User: I have an antibody Fv against the FDX-ACB domain of the phenylalanine–tRNA ligase beta subunit from Geobacter sulfurreducens.

Target: SRFPDTFRDIAILVADETPAADIVRCIDGLRIREIESAAVFDLYKGVHVPEGKKSIAVRVRYRSTEKTLSDDEVSPLHQKVVDSLVAKLGATIR

Starting design: VH: EVQLVESGGGLVKPGGSLKLSCAASGFTFSDYAMSWVRQSPEKRLEWVATISDGGSSKYYPDSVKGRFTISRDNAKNTLYLQMSSLRSDDTAIYYCTRGDYWILALEYWGQGTILTVSS VL: DIVVTQSPKFMSTSAGDRVSITCKARQDIKRNLNWYQQKPGQSPKLLIYRASNRHTGVPDRFTGSGSGTDFTLTISSVQSEDVADYFCQQNFPYSLTFGAGTKLELK

Folding the sequences together gives this model.
């Protein structure tokens, strides 16, 4: 691409039994063309995490073939990602 | 604003017992894991206990395991540390701390309460 | 427990200088390393979490970097209010260990 991407990282609390792949599938299922990729890059289950939960860090990459996306343009797209994760996976997101 | 206020420190002889308290305010206490961290007179920081948000999971380093018990009362917004079989090397400032699942760090610290273990 | 080794133990510098403090873990801890500042007479305060994220209110002259086993805290232009002890800390996954600390002073 001629235009740079931008990233948003989110920490997602889900039940222990939720596969990390479900998160990627949920984001891909939105079919938002400006989302270049979504990847789980960390998984944490340890002293800071609520009982029965695990924390999963996800990087979502946003890019346009027509321009460099601004924060104002990415934010509503990112909100759709967050809302879908909450609704479909029961995620808690900070 | 988040506040953590420790109390209960004092002077104890070796082999003795003492219970520390931490009063929490400015946040929903029952949503967070809580920890105790101590600082020796030489300024070394050492984690001593963590308790999960609901209280069912407790974690300790080997140095205090079997001697210290962390607990919480979510109705009173209070964290506790019961210490027994105290030794001179338990002498320290004891801090109450709060972390969370996003930060993965000890985000807020109290002012500390001093425990001295001496003959 | 995963030992972390912090260096230097002591640093004397001039205002405006760039300084770096290193923290080395004996094992791969990914990005699970935090940095704390403790000014004289105060409790520690979180500066950097998960290797490189500045906590709220931390000036942008403080930068964390690294992953795996090697981590660095950089202060790009030291100010007088930066005189403090600095500690690194790992929490991977069910224990927490701190570095021995670095005391930063101005000449």
């Amino acid at each position: 691409s001629r235009f740079p991407d931008t990233f948003r990282d989110i920490a997602i609390l889900v039940a222990d039994e939720t596969p990390a792949a479900d998160i990627v599938r949920c984001i891909d299922g939105l079919r938002i063309r400006e989302i270049e990729s979504a990847a789980v890059f960390d998984l944490y289950k340890g002293v800071h995490v609520p009982e029965g939960k695990k924390s999963i860090a996800v990087r979502v990459r946003y890019r346009s073939t027509e321009k460099t996306l601004s924060d104002d343009e990415v934010s509503p797209l990112h909100q759709k990602v967050v809302d879908s994760l909450v609704a479909k996976l029961g995620a808690t997101i900070r | 604003e988040v506040q953590l206020v420790e109390s209960g420190g004092g002077l104890v002889k070796p082999g003795g017992s003492l219970k520390l308290s931490c009063a929490a305010s400015g946040f929903t206490f029952s949503d967070y894991a809580m920890s105790w961290v101590r600082q020796s007179p030489e300024k070394r920081l050492e984690w001593v206990a963590t308790i999960s948000d609901g209280g069912s999971s407790k974690y300790y380093p080997d140095s205090v395991k079997g001697r210290f018990t962390i607990s919480r009362d979510n109705a009173k917004n209070t964290l506790y540390l019961q210490m027994s079989s105290l030794r001179s090397d338990d002498t320290a400032i004891y801090y109450c701390t709060r972390g969370d699942y996003w930060i993965l760090a000890l985000e807020y610290w109290g002012q500390g309460t001093i425990l001295t273990v001496s003959s | 427990d995963i030992v972390v080794t912090q260096s230097p133990k002591f640093m004397s510098t001039s205002a405006g200088d760039r300084v770096s403090i290193t923290c080395k873990a004996r094992q791969d801890i990914k990005r699970n390393l935090n940095w704390y500042q403790q000014k004289p007479g105060q409790s520690p305060k979180l500066l950097i979490y998960r290797a490189s994220n500045r906590h709220t209110g931390v000036p942008d002259r403080f930068t964390g970097s690294g992953s795996g086993t090697d981590f660095t805290l950089t202060i790009s232009s030291v100010q007088s209010e930066d005189v403090a002890d600095y500690f690194c800390q790992q929490n991977f996954p069910y224990s927490l260990t701190f570095g021995a600390g670095t005391k930063l002073e101005l000449k």

How does it sit?

Reply: All structures and outcomes here are computed, with no binding measurements behind them. Numbering is sequential along each chain. HC and LC mark the antibody's heavy and light chains, and unmarked residues are the target's.

HC CDR-H2 and LC CDR-L3 meet the target's loop from Lys45 to Glu51. In CDR-H3, HC Tyr101 and HC Trp102 lie against the strand around Ala11, while HC Asp100 and HC Glu107 form salt bridges with Arg94.

User: What does LC Pro93→Ser do?

Reply: This CDR-L3 proline only grazes the stretch from Tyr44 to Val47. The edit is predicted to diminish binding. No reliable pose emerges, perhaps because proline's rigidity holds CDR-L3 in shape.

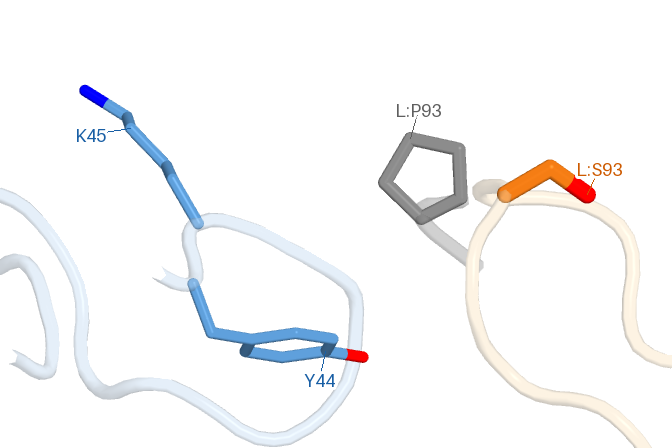
LC Pro93→Ser overlaid on the earlier pose near Tyr44 and Lys45, with the old side chain gray, the new one orange and target residues blue. The close-ups each come from a single predicted structure, whose polar contacts are dashed; only those that persist from model to model count as bonds in the text.

User: And HC Ser56→Ala?

Reply: The serine, in CDR-H2, hydrogen-bonds to Glu51. Alanine is disfavored by the calculation. Its placement is uncertain, but losing the hydroxyl plausibly costs that bond.

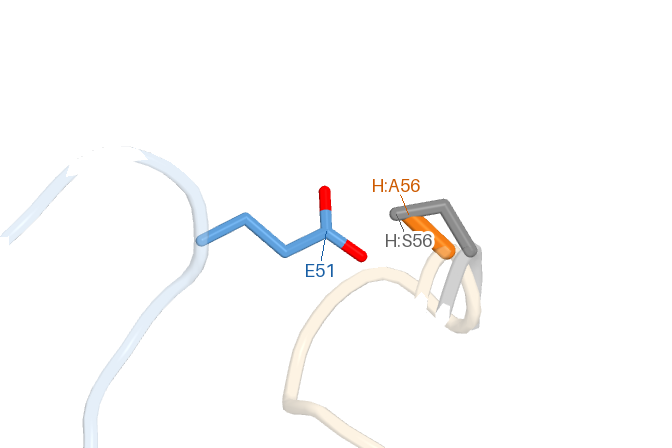
HC Ser56→Ala overlaid on the earlier pose beside Glu51.

User: What about HC Ala105→Tyr?

Reply: This CDR-H3 alanine just brushes His48. The edit is predicted to be very damaging. The model finds no convincing pose, and the ring may simply be too large here.

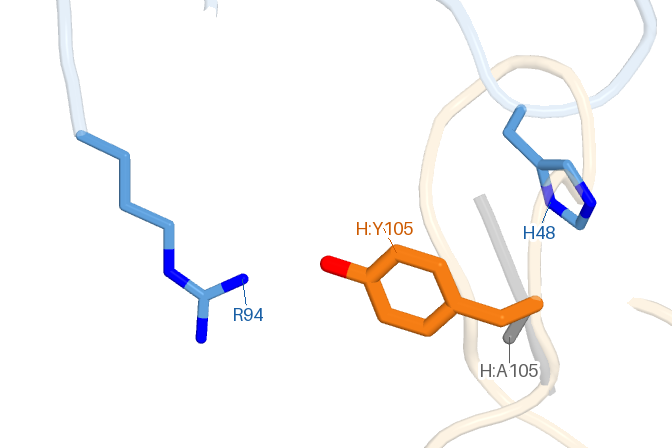
HC Ala105→Tyr overlaid on the earlier pose near His48 and Arg94.

User: Next door, HC Leu104→Ile?

Reply: The leucine rests against Tyr44 and His48. The variant is less likely to bind, by the model. Its pose is unresolved, but branching closer to the backbone could spoil the fit.

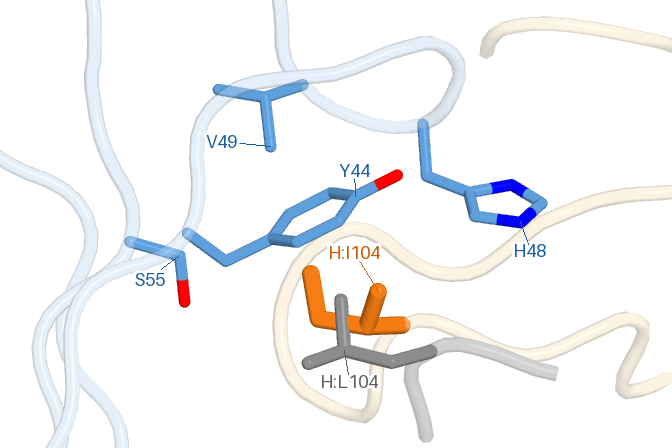
HC Leu104→Ile with Tyr44, His48, Val49 and Ser55.

User: How does LC Tyr94→Phe fare?

Reply: The tyrosine lies against Lys45 and Gly46. The calculation disfavors phenylalanine. There is no dependable pose, though the hydroxyl may be useful beside the loop's polar backbone.

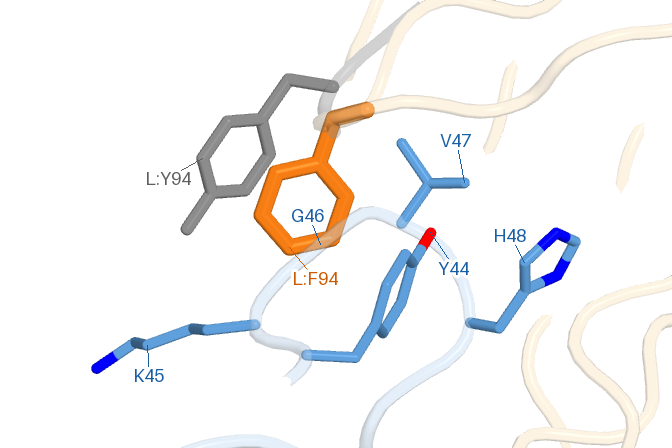
LC Tyr94→Phe overlaid on the earlier pose along Tyr44 to His48.

User: And HC Ser52→Lys?

Reply: This CDR-H2 serine has no consistent contact with the target. Lysine is predicted to boost binding, so this variant becomes the current lead. It hydrogen-bonds to the backbone of Gly46 and Val49 and lies against Val47 and Glu51, while LC Asn91 gains a hydrogen bond to His48. Its length probably lets the amine reach carbonyls that serine cannot.

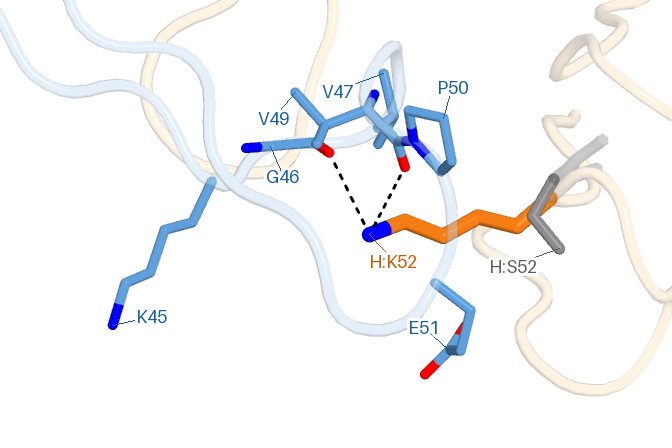
HC Ser52→Lys with Gly46, Val47, Val49 and Glu51.

User: On that lead, HC Ser57→Phe?

Reply: Here the serine hydrogen-bonds to Glu51. The edit is predicted to diminish binding sharply. No trustworthy pose results; presumably a bulky nonpolar ring is a poor partner for the carboxylate.

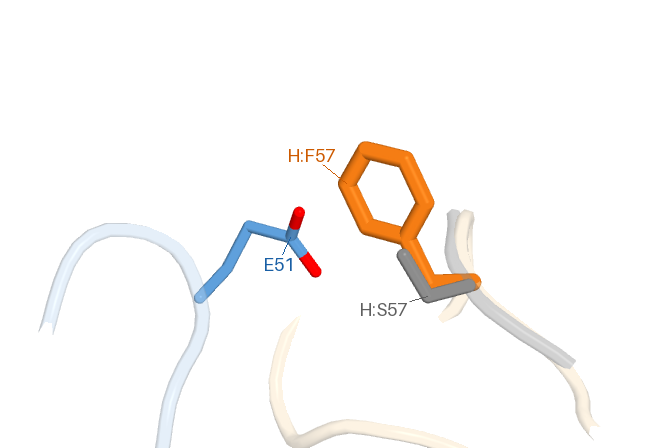
HC Ser57→Phe overlaid on the earlier pose beside Glu51.

User: What happens with HC Gly99→Ser?

Reply: The glycine, at the start of CDR-H3, makes only glancing contact with His48. Serine is strongly favored by the calculation and joins the current lead. It nestles against His48 and hydrogen-bonds to it. HC Trp102 gains contact with Ile12, although LC Tyr94 loses a hydrogen bond to the Lys45 backbone. A small polar side chain seems to fill a gap beside the histidine.

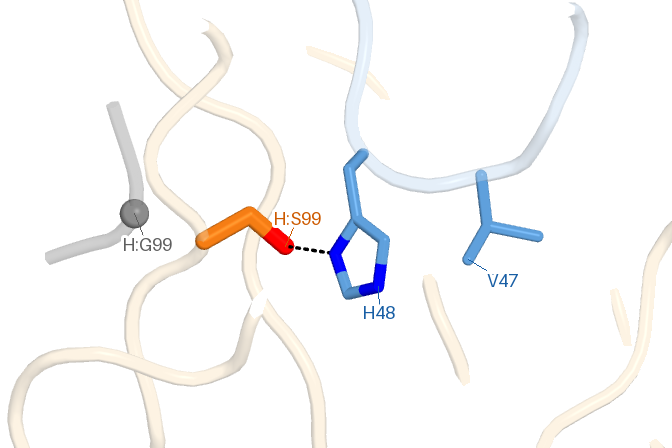
HC Gly99→Ser with Val47 and His48.

User: And HC Trp102→Asp?

Reply: The tryptophan spans Ala11 to Leu13 and Thr92 to Arg94. This variant is far less likely to bind, by the model. It has no settled pose, probably because a small charged group cannot replace that broad ring.

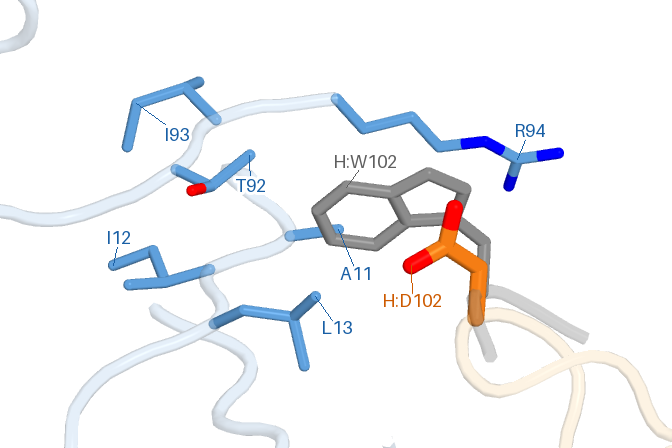
HC Trp102→Asp overlaid on the earlier pose near Ala11 to Leu13 and Thr92 to Arg94.

User: What about HC Tyr101→Pro?

Reply: In the current lead, the tyrosine touches Leu13, Val49 and Pro50. Proline is predicted to be advantageous and is carried forward. It keeps those contacts and adds a backbone hydrogen bond to Ser55. HC Asp100 regains its salt bridge with Arg94, HC Trp102 hydrogen-bonds to the Thr92 backbone, and HC Ile103 settles against Arg94. Proline may fix CDR-H3 in a shape that positions these neighbors.

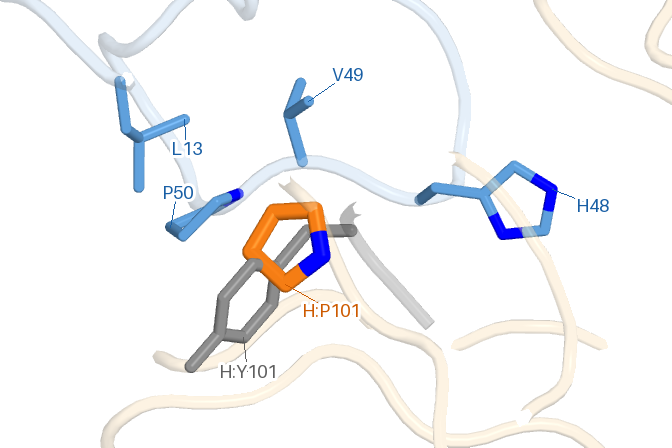
HC Tyr101→Pro with Leu13, His48, Val49 and Pro50.

User: And HC Asp100→Lys?

Reply: The aspartate pairs with Arg94. Reversing its charge is predicted to be highly damaging. The pose becomes uncertain, and repulsion between lysine and arginine is the likely cause.

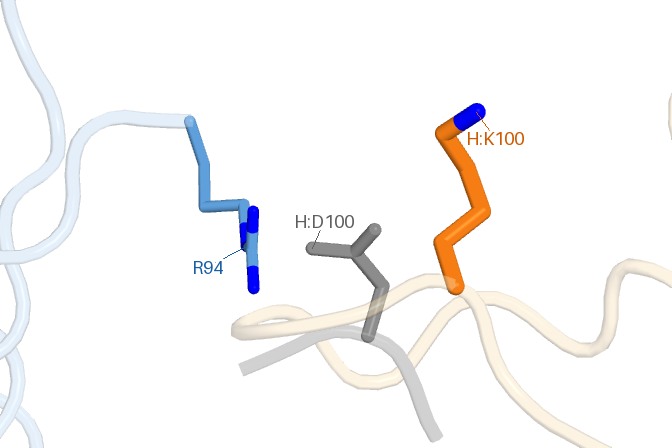
HC Asp100→Lys beside Arg94.

User: How about HC Trp102→Lys?

Reply: The tryptophan still covers Ala11 to Leu13 and Thr92 to Arg94, and bonds to the Thr92 backbone. The calculation heavily disfavors lysine. It touches only Arg94, hydrogen-bonding to its backbone. HC Asp100 and HC Ile103 let go of Arg94, and HC Pro101 loses its Ser55 bond. As with aspartate, the missing aromatic surface probably explains the result.

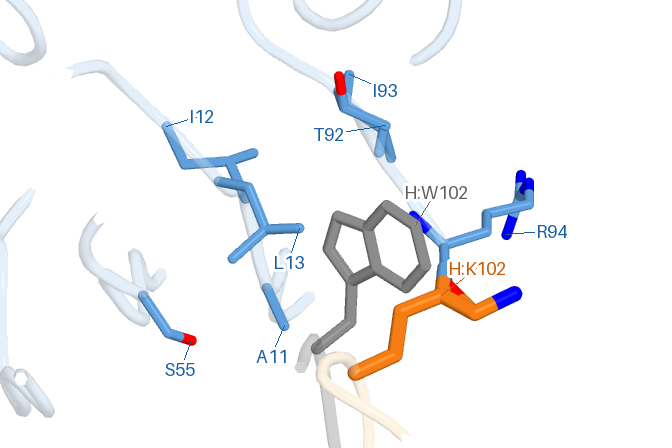
HC Trp102→Lys with Ala11 to Leu13, Ser55 and Thr92 to Arg94.

User: And HC Pro101→Phe?

Reply: The proline sits against Leu13, Val49 and Pro50, with its backbone bonded to Ser55. Phenylalanine is predicted to diminish binding. It keeps the packing, and LC Asn32 reaches Tyr44, but the Ser55 bond and the neighboring Arg94 and Thr92 contacts that came with proline disappear. This suggests that backbone shape matters more than nonpolar bulk.

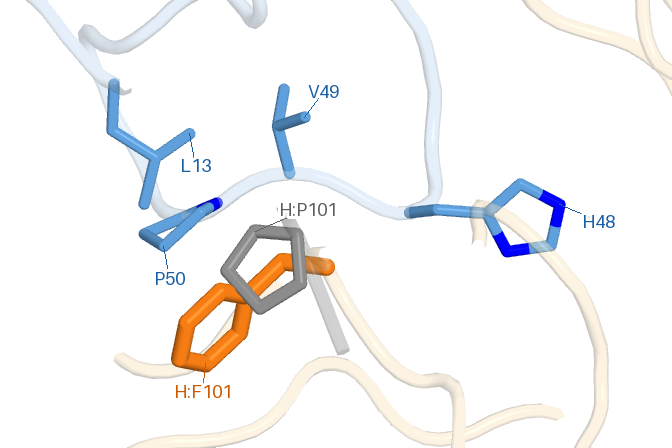
HC Pro101→Phe with Leu13, His48, Val49 and Pro50.

User: What of HC Pro101→Glu?

Reply: This replaces the same proline, against Leu13, Val49 and Pro50. By the model, the variant is much less likely to bind. Glutamate keeps that packing but loses the same contacts as phenylalanine. A charge in this nonpolar patch may add a further cost.

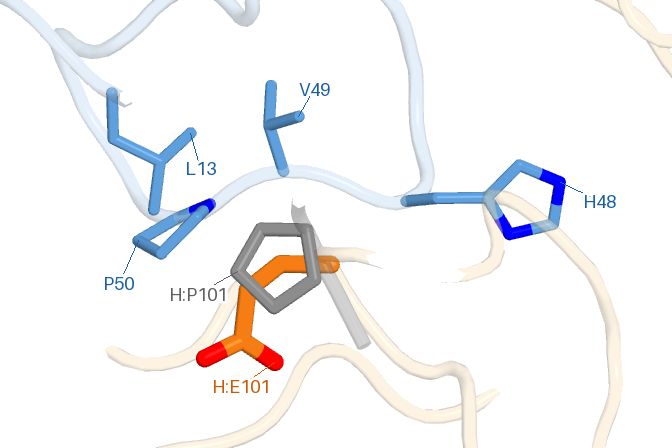
HC Pro101→Glu with Leu13, His48, Val49 and Pro50.

User: And HC Asp53→Glu?

Reply: This CDR-H2 aspartate rests on Pro50 and hydrogen-bonds to the Glu51 backbone. The edit is predicted to diminish binding greatly. Glutamate keeps both interactions, so the contacts do not explain the drop.

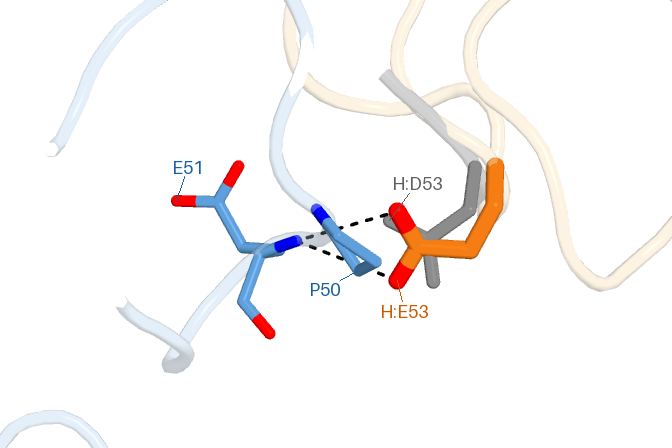
HC Asp53→Glu with Pro50 and Glu51.

User: What does HC Ala33→Gln do?

Reply: The alanine, in CDR-H1, lies against His48. Glutamine is strongly disfavored by the calculation. Yet it touches His48, Val49 and Pro50 and hydrogen-bonds to the His48 backbone, while HC Leu104 and LC Pro93 gain backbone hydrogen bonds to His48 and Tyr44 respectively. These gains leave the result unexplained, though crowding is possible.

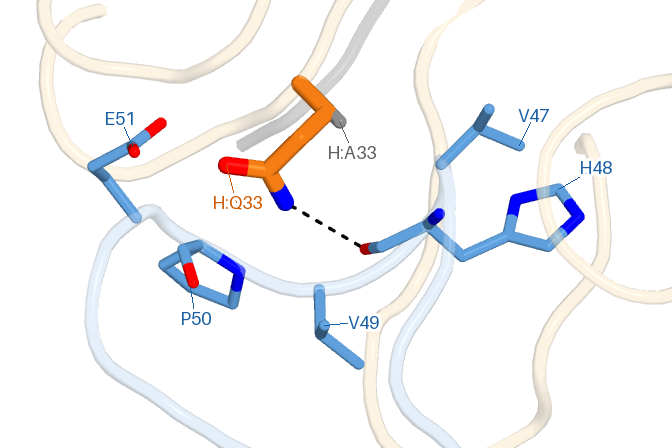
HC Ala33→Gln along Val47 to Glu51.

User: Which design comes out best, and what does this target want?

Reply: The best carries HC Ser52→Lys/Gly99→Ser/Tyr101→Pro. It is far more likely to bind than the start, by the model, and its interface is confidently predicted.

Final design: VH: EVQLVESGGGLVKPGGSLKLSCAASGFTFSDYAMSWVRQSPEKRLEWVATIKDGGSSKYYPDSVKGRFTISRDNAKNTLYLQMSSLRSDDTAIYYCTRSDPWILALEYWGQGTILTVSS VL: DIVVTQSPKFMSTSAGDRVSITCKARQDIKRNLNWYQQKPGQSPKLLIYRASNRHTGVPDRFTGSGSGTDFTLTISSVQSEDVADYFCQQNFPYSLTFGAGTKLELK

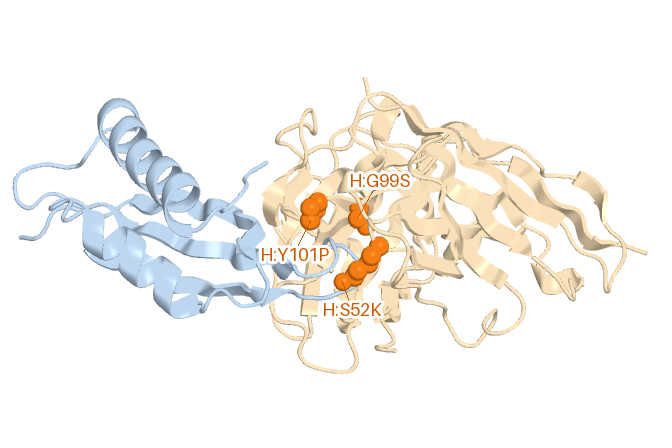
The final complex, with the target pale blue, the binder pale orange and side chains that differ from the start as orange spheres.

Along the Lys45 to Glu51 loop, the predictions favor a long hydrogen-bond donor at HC Lys52, a small hydroxyl at HC Ser99 for His48, and serines at HC 56 and HC 57 near Glu51. They also favor keeping HC Asp53, HC Leu104, LC Pro93 and LC Tyr94, where even modest changes fare worse.

Toward Leu13 and Arg94, they favor a rigid HC Pro101, the broad aromatic ring of HC Trp102 and a negative charge at HC Asp100, alongside the salt bridge from HC Glu107.

They argue against charged residues at HC 101 or HC 102, a positive charge at HC 100, and bulk at HC 33, HC 57 or HC 105, even when a larger side chain adds contacts.